A minibinder for an ArsR-type helix-turn-helix protein

The starting design is a 93-residue minibinder that lays its second and third helices, with their neighboring loops, against a bacterial HTH arsR-type domain-containing protein. However plausible they look, all the structures and binding effects described here are computed predictions, not measurements.

Target sequence: MPERIVSRIEPDAMALRALAHPQRLRMLGLLRIDGPATATQLAERMGLNSGATSYHLRQLSRHGFIEEDAARGNARERWWRASHESTITSTAGDDEDAVDAAIAFSQAALHWQVSQMQRAIDRHGQLSPAWRDASTASDFIIPLNAEQAKALTDRLLAVLWEAKQAAPVLGGAYEEGVEPVTYVLHAFPRGSEDQ

Starting binder: MSEEEKEELKKKVSKKLKKEFEEVMKEMSSESLKKAVNSIVDEEMSKEYGLKEMLEVILDDLYSLYKYSRRPGVKEDVEKLIKIAERHLKKYE

Modelled complex:
Amino acid sequence: MPERIVSRIEPDAMALRALAHPQRLRMLGLLRIDGPATATQLAERMGLNSGATSYHLRQLSRHGFIEEDAARGNARERWWRASHESTITSTAGDDEDAVDAAIAFSQAALHWQVSQMQRAIDRHGQLSPAWRDASTASDFIIPLNAEQAKALTDRLLAVLWEAKQAAPVLGGAYEEGVEPVTYVLHAFPRGSEDQ
Amino acid sequence: MSEEEKEELKKKVSKKLKKEFEEVMKEMSSESLKKAVNSIVDEEMSKEYGLKEMLEVILDDLYSLYKYSRRPGVKEDVEKLIKIAERHLKKYE
């Protein structure tokens, strides 16, 4: 099978600041993983009121993260869908404003990632034997210089990207036994602990 | 209060809030912050929820902007905006 093109968005600094909000990250995640939904459905899933949910959806739409799914909509209700499968943060320039926006997004994204990992730990005993065997919470501490660290990180990202390009579109209908699997990759030098 | 009176009050408070925010934004150096704040106070805020709820979601957005920035100047600017929005919210508690 030929590799598919994975749709993605590379937000500017303003959009990164707008996305750096826990509820908006959660809404975007649900729309990407579960497919299109209405504000009412999202409000129910998230334990939010309808007005706040609608506000956050409009902010996501304004910044290009989601769009109306006109094919599903009707006069009574508006359906939303994620415009892309992935968010790419590739800006690492010297612009102080852009760097702060990227850090703000990374902090909010970390909170979302931690909540997902905690949920996975809580549910581990409920997984089938096959899914338990396929799951991991491994970490590695490897002495490397910066060039070696970059080389390793690039290879790991290439493996994950290749797998994503070969997989079904996120949020679509899957064959039996297929589930969205989360891989979180962070690589960073240790630094000083007494700061 | 009628639905028409509630909507007029919400429009009035939204306009006042936007004007107060614009005064703070004149002194901001972060262009991405200015743009993010403008999206928060866009006129569409008056369309789907009550005045108190509107102020609460604005504050929630501002708290996130404050929490996740590491630049002291950005945090100080956002703090000024938070104080303005909190003042308006306090009137309706």
């Amino acid at each position: 099978m030929p590799e598919r093109i994975v749709s993605r968005i590379e937000p500017d600094a303003m959009a990164l600041r707008a996305l750096a909000h826990p509820q908006r990250l959660r809404m975007l995640g649900l729309l990407r993983i579960d497919g299109p939904a209405t504000a009412t459905q999202l409000a129910e899933r998230m334990g939010l009121n309808s007005g706040a949910t609608s506000y956050h959806l409009r902010q996501l739409s304004r910044h290009g993260f989601i769009e109306e799914d006109a094919a599903r909509g009707n006069a009574r209700e508006r359906w939303w869908r994620a415009s892309h499968e992935s968010t790419i943060t590739s800006t690492a320039g010297d612009d102080e404003d852009a760097v702060d926006a990227a850090i703000a997004f990374s902090q909010a994204a970390l909170h979302w990632q931690v909540s997902q990992m905690q949920r996975a730990i809580d549910r581990h005993g409920q997984l089938s034997p096959a899914w338990r065997d396929a799951s991991t919470a491994s970490d590695f501490i490897i002495p490397l210089n910066a060039e070696q660290a970059k080389a390793l990180t690039d290879r790991l990202l290439a493996v994950l990207w290749e797998a994503k390009q070969a997989a079904p579109v996120l949020g679509g209908a899957y064959e039996e036994g297929v589930e969205p699997v989360t891989y979180v990759l962070h690589a960073f030098p240790r630094g000083s602990e007494d700061q | 209060m009628s639905e028409e009176e509630k909507e007029e009050l919400k429009k009035k408070v939204s306009k006042k809030l936007k004007k107060e925010f614009e005064e703070v934004m004149k002194e901001m150096s972060s262009e991405s912050l200015k743009k993010a704040v403008n999206s928060i106070v866009d006129e569409e805020m008056s369309k789907e929820y009550g005045l108190k709820e509107m102020l609460e979601v604005i504050l929630d957005d501002l708290y996130s902007l404050y929490k996740y920035s590491r630049r002291p100047g950005v945090k100080e600017d956002v703090e000024k905006l938070i104080k303005i929005a909190e003042r308006h919210l306090k009137k309706y508690e």

The binder's second helix runs from the target's Ala13, Arg17 and Asp97 toward its Gln59 and Arg62. The third helix crosses the target's Tyr55, Arg24 and His21, and the following loop reaches target Asp100. Each round is compared with the baseline, the best design so far, and mutations carry forward only when they beat it.

Round 1 mutates serine 64 to threonine in the binder's third helix, and computed binding stays about level. Serine rests against the target's His21, and threonine keeps that contact while adding a hydrogen bond to it. Hydrogen bonds to target His111 and Asp100 disappear elsewhere, perhaps offsetting the gain. Serine stays.

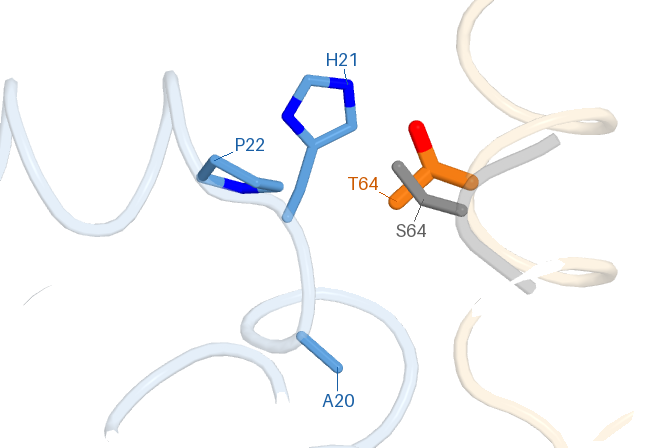
Serine 64 to threonine, with the old side chain in gray, the new one in orange, and target Ala20, His21 and Pro22 in blue. In every panel, a dashed line is a polar contact in that particular model; the discussion ignores those that don't recur across predictions.

Round 2 changes aspartate 61 to phenylalanine, also in the third helix, and is predicted to impair binding severely. The aspartate forms a salt bridge with target Arg24 and both hydrogen bonds to and lies against target Tyr55. A phenyl ring can replace neither polar interaction, which may be why the model cannot place this variant with confidence.

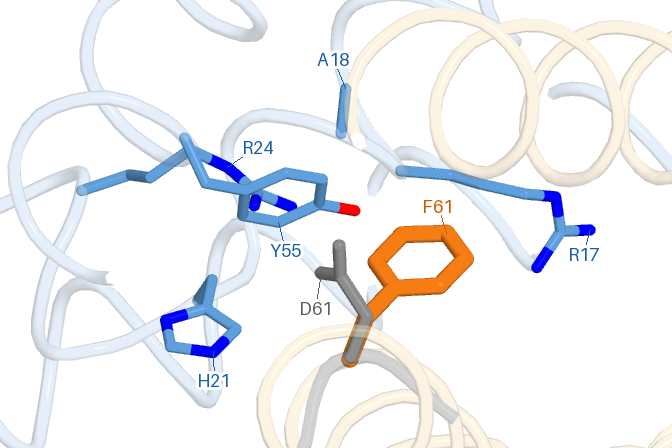
Aspartate 61 to phenylalanine, overlaid on the earlier pose near target Arg17, His21, Arg24 and Tyr55.

Round 3 tries aspartate 61 to leucine. Computed binding goes down sharply, and no reliable complex emerges. Leucine is much closer to aspartate in size and shape, so the likelier problem is the missing carboxylate, which pairs with the target's Arg24 and Tyr55.

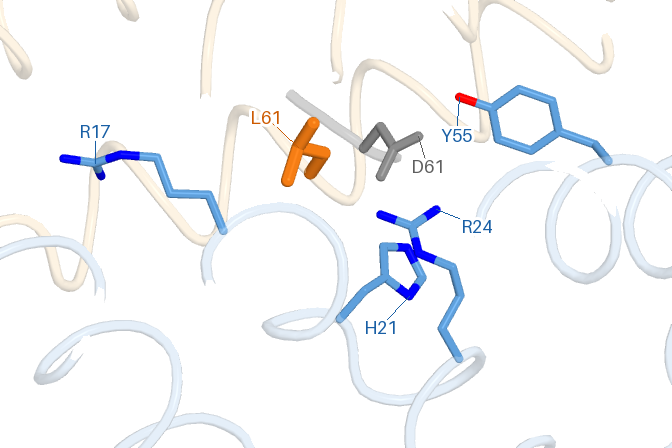
Aspartate 61 to leucine, overlaid on the earlier pose near target Arg17, His21, Arg24 and Tyr55.

With serine 32 to aspartate in the second helix, the round 4 design is less likely to bind, by the model. Serine tucks against target Ala13 and hydrogen bonds to target Arg17 and Asp97. The variant's placement is uncertain, but a larger, negative side chain could crowd this spot and repel Asp97.

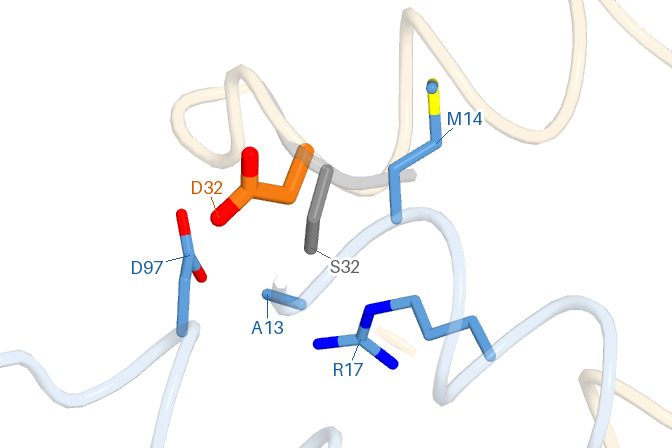
Serine 32 to aspartate beside target Ala13, Met14, Arg17 and Asp97.

Round 5 takes serine 69 to tyrosine, in the loop after the third helix, and is predicted to diminish binding. Serine hydrogen bonds to target Asp100, while the tyrosine variant has no dependable pose. That bond vanished in round 1 at no net cost, so the ring's bulk is the more plausible culprit.

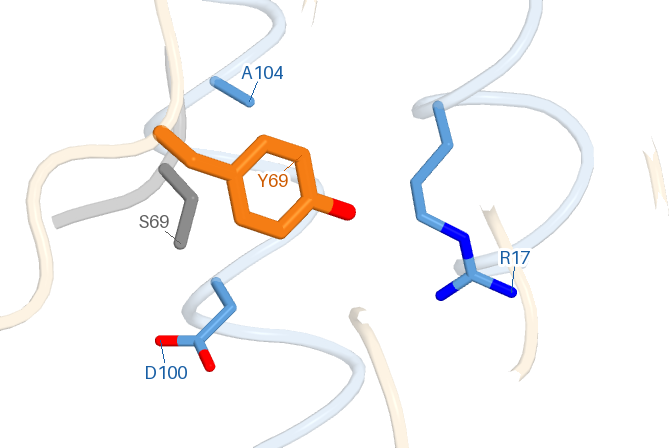
Serine 69 to tyrosine near target Arg17, Asp100 and Ala104.

In round 6, isoleucine 40 to glycine in the second helix leaves predicted binding essentially unchanged. Isoleucine only grazes the target's Tyr55 and Gln59, so there seems little to lose at the interface. Glycine makes a backbone hydrogen bond to Tyr55, but the starting design remains the baseline.

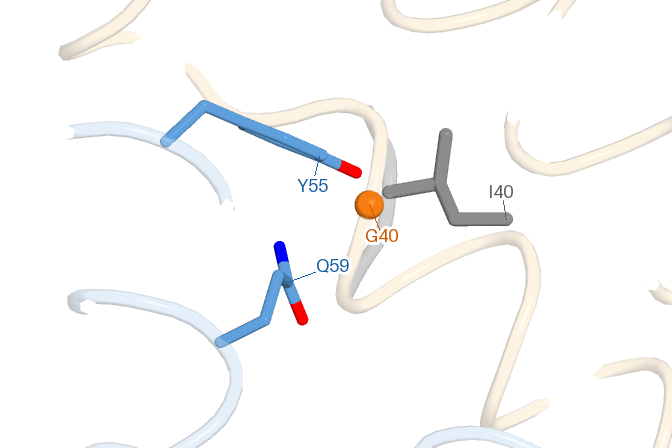
Isoleucine 40 to glycine beside target Tyr55 and Gln59.

Round 7 mutates leucine 65 to tryptophan in the third helix, and computed binding holds steady. Both side chains lean on target Arg17, and tryptophan also hydrogen bonds to its backbone. Elsewhere, binder Ser64 gains a bond to the backbone of target Ala20 while binder Ser39 loses one to target Gln59, part of what looks like an even trade.

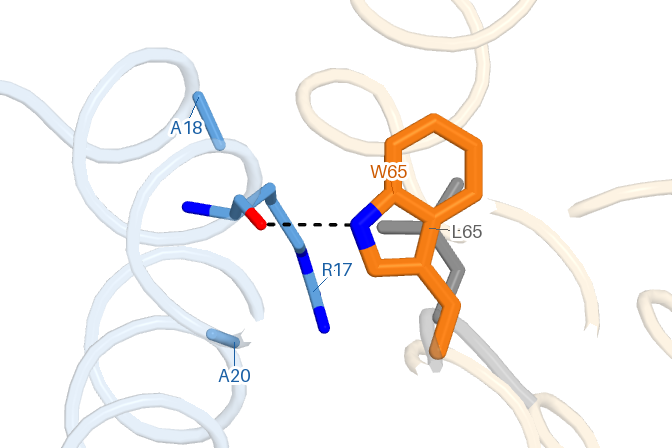
Leucine 65 to tryptophan near target Arg17, Ala18 and Ala20.

Round 8 pairs glutamate 48 to arginine, in the loop between the second and third helices, with aspartate 61 to valine. Together they are predicted to impair binding greatly. The original acids form salt bridges with target Arg58 and Arg24 respectively, and neither replacement can do so. The model finds no convincing arrangement. Losing Asp61 might be explanation enough, so the effect of Arg48 is unknown.

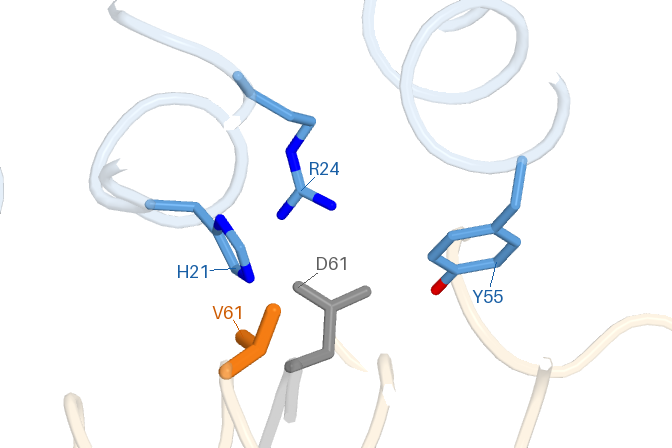
Aspartate 61 to valine, overlaid on the earlier pose near target His21, Arg24 and Tyr55.

Round 9 combines serine 32 to phenylalanine with aspartate 61 to isoleucine, and computed binding drops steeply. Hydrophobic groups replace the polar side chains that meet target Arg17 and Asp97 at one site and Arg24 and Tyr55 at the other. Either swap could hurt, and there is no trustworthy structure to inspect.

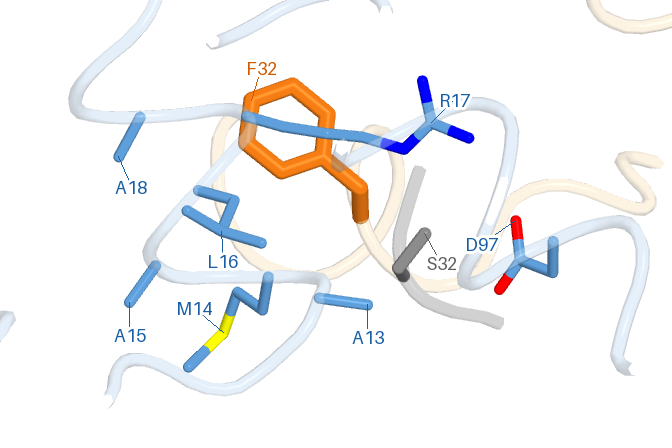
Serine 32 to phenylalanine, overlaid on the earlier pose near target Ala13, Met14, Arg17 and Asp97.

In round 10, glutamate 31 to arginine and serine 32 to glutamine make the design far less likely to bind, by the model. Binder Glu31 only brushes target Asp97, whereas Ser32 hydrogen bonds to it. The new contacts cannot be read with confidence. Every replacement tried for Ser32 is larger, which hints at a tight space, though Arg31 may share the blame here.

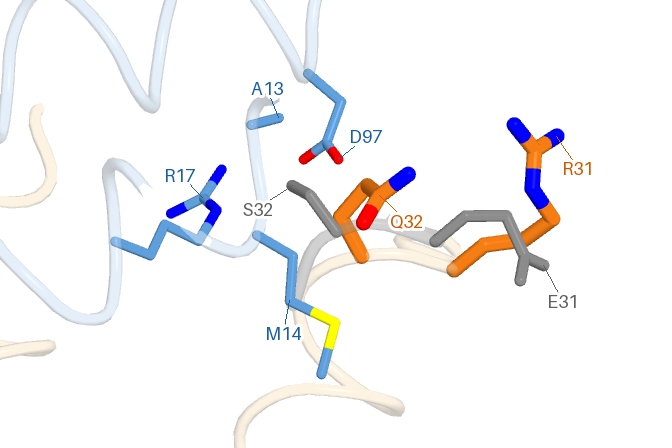
Glutamate 31 to arginine and serine 32 to glutamine near target Ala13, Met14, Arg17 and Asp97.

Round 11 changes glutamate 44 to alanine in the second helix. This is predicted to boost binding greatly, and the variant becomes the baseline. Glutamate hardly reaches target Arg58, and alanine only skims target Tyr55, so the direct contacts do not explain the gain. Alanine favors helices and may let this one settle better. Elsewhere, binder Glu48 now rests against target Arg58, and binder Asp60 and Ser64 gain hydrogen bonds to the target's His56 and Ala20 backbone respectively.

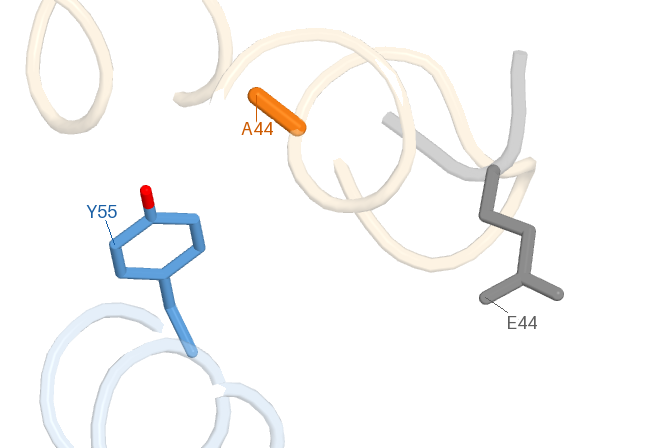
Glutamate 44 to alanine near target Tyr55, with the old binder overlaid on the new pose.

Round 12 tries tyrosine 68 to phenylalanine at the end of the third helix, with no appreciable change in computed binding. Either ring nestles among the target's Pro22, Ala104, Gln107 and Ala108, and phenylalanine also meets target His111. The ring appears to do the work, with little need for the hydroxyl. The baseline keeps tyrosine.

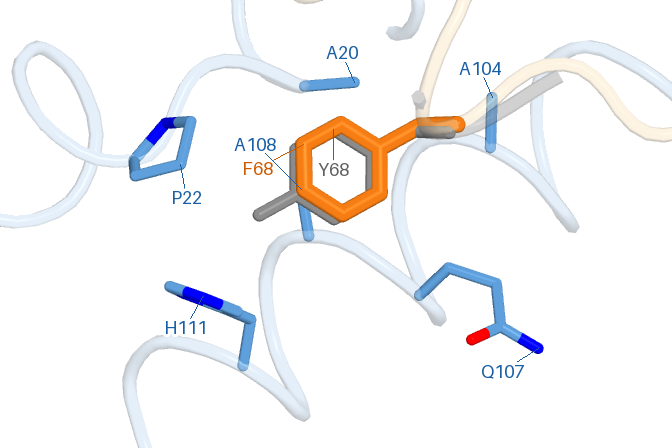
Tyrosine 68 to phenylalanine among target Pro22, Ala104, Gln107, Ala108 and His111.

After lysine 35 to glutamate in the second helix, the round 13 design is about as likely to bind as the baseline, by the model. Both residues lie against target Met14. That contact probably relies on the carbon stretch each offers, whatever the charge at its tip. Lysine stays.

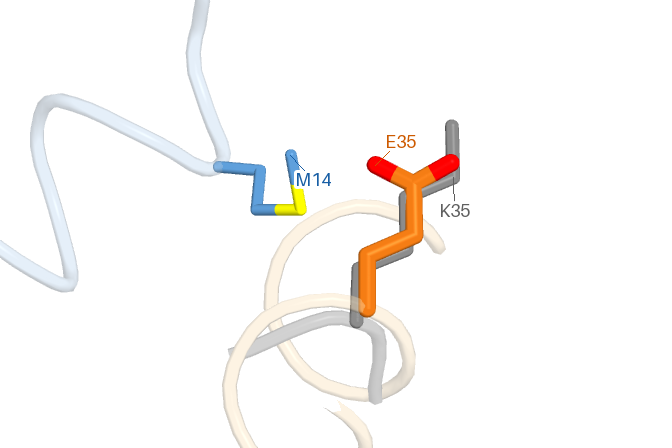
Lysine 35 to glutamate beside target Met14.

Round 14 brings glutamate 43 to isoleucine in the second helix and valine 57 to leucine in the third. The pair is predicted to improve binding, and both join Ala44 in the baseline. Glu43 lies against target Tyr55 and Arg58 and forms salt bridges with Arg58 and Arg62. Isoleucine gives up those bridges but packs across target Tyr55, Arg58, Gln59 and Arg62, whose ring and carbon stems can suit a hydrophobic partner. Binder Asp42 meanwhile gains a salt bridge to Arg62. At position 57, valine touches target Tyr55, and leucine reaches Ala52 as well. Broader packing may explain the gain, but neither mutation can be credited alone.

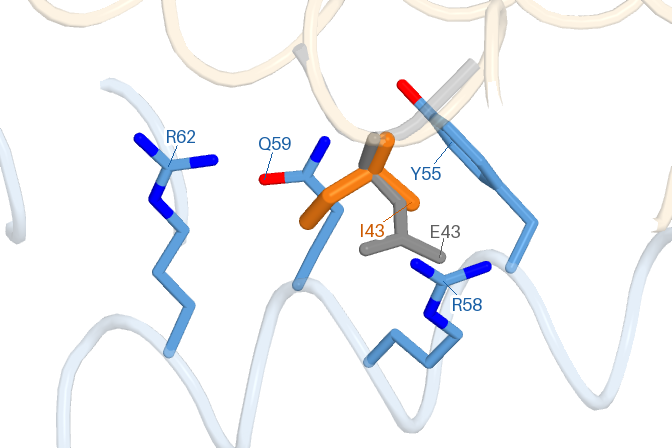
Glutamate 43 to isoleucine among target Tyr55, Arg58, Gln59 and Arg62.

Round 15 mutates serine 39 to aspartate and isoleucine 43 to glutamate, both in the second helix, and computed binding goes down. Asp39 trades serine's packing against target Arg62 for a salt bridge and loses a side-chain hydrogen bond to target Gln59. Glu43 recovers its salt bridges but no longer packs against Gln59 or Arg62. This patch may reward close fit more than extra charge pairs, although the two effects cannot be separated.

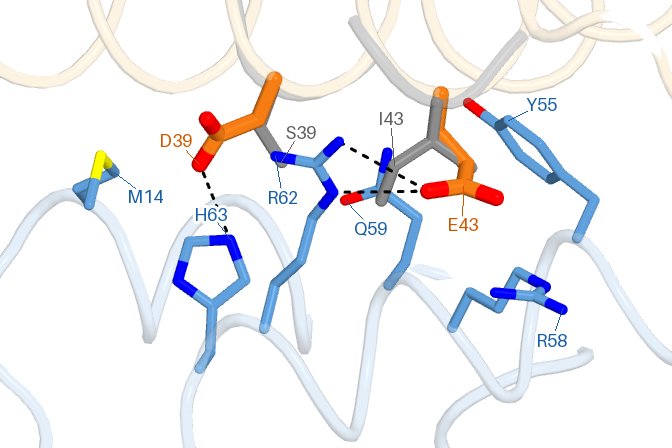
Serine 39 to aspartate and isoleucine 43 to glutamate near target Tyr55, Arg58, Gln59, Arg62 and His63.

Round 16 applies aspartate 61 to leucine to the current baseline and is predicted to diminish binding drastically. As in round 3, the binder cannot be positioned reliably. The mutations adopted since then apparently cannot make up for losing the carboxylate that engages target Arg24 and Tyr55.

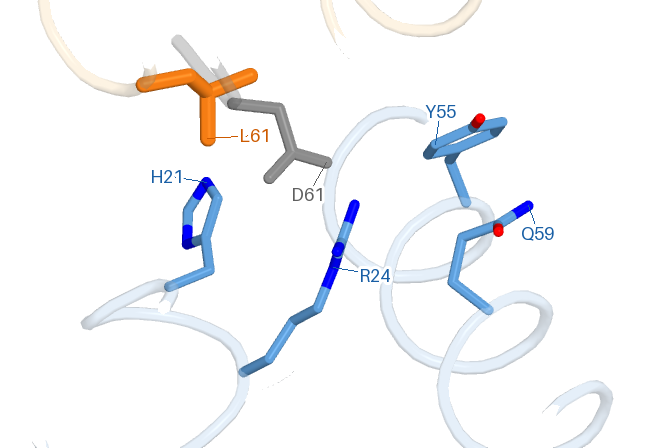
Aspartate 61 to leucine near target His21, Arg24, Tyr55 and Gln59.

Round 17 combines glutamate 31 to asparagine with isoleucine 40 to valine in the second helix, and predicted binding scarcely moves. Where glutamate only brushes target Asp97, Asn31 makes a backbone hydrogen bond. Valine, like isoleucine, stays at the fringe of target Tyr55 and Gln59. Both side chains seem peripheral, and neither mutation is kept.

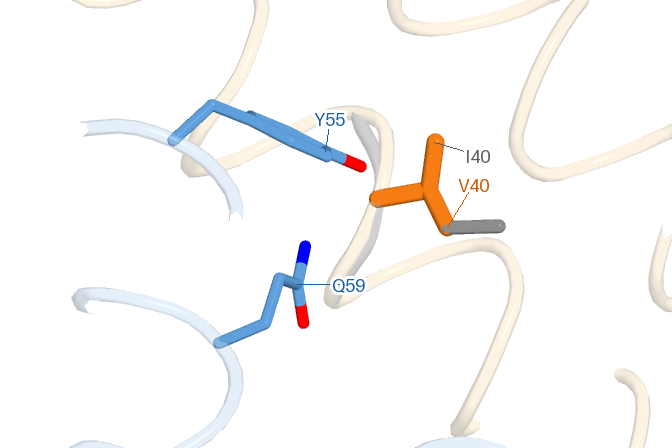
Isoleucine 40 to valine beside target Tyr55 and Gln59.

The best design overall comes from round 14 and carries glutamate 43 to isoleucine, glutamate 44 to alanine and valine 57 to leucine. Its computed binding is far better than the start's, and its interface is modelled with confidence.

Final binder: MSEEEKEELKKKVSKKLKKEFEEVMKEMSSESLKKAVNSIVDIAMSKEYGLKEMLELILDDLYSLYKYSRRPGVKEDVEKLIKIAERHLKKYE

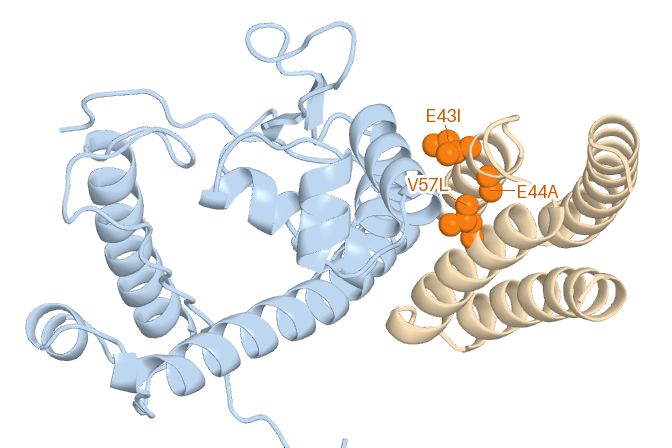
The final complex, with the target in pale blue, the binder in pale orange, and side chains that differ from the start as orange spheres.

Against this target, the predictions most clearly favor aspartate at binder position 61, facing the target's Arg24 and Tyr55. They also favor a small hydrogen-bonding residue, serine, at binder position 32 beside target Arg17 and Asp97. Around target Tyr55 they prefer nonpolar side chains on the binder: alanine at 44, and isoleucine at 43 together with leucine at 57. Tyrosine or phenylalanine at 68 covers the patch around target Pro22, while binder positions 35, 40, 64 and 65 tolerate the substitutions tried.

The predictions argue against hydrophobic residues at binder position 61, larger ones at 32, a bulky ring at 69, and acids at 39 and 43 together. The favored binder keeps the salt bridges from its Asp42, Glu48 and Asp61 to the target's arginines and fills the surface between them with close hydrophobic packing.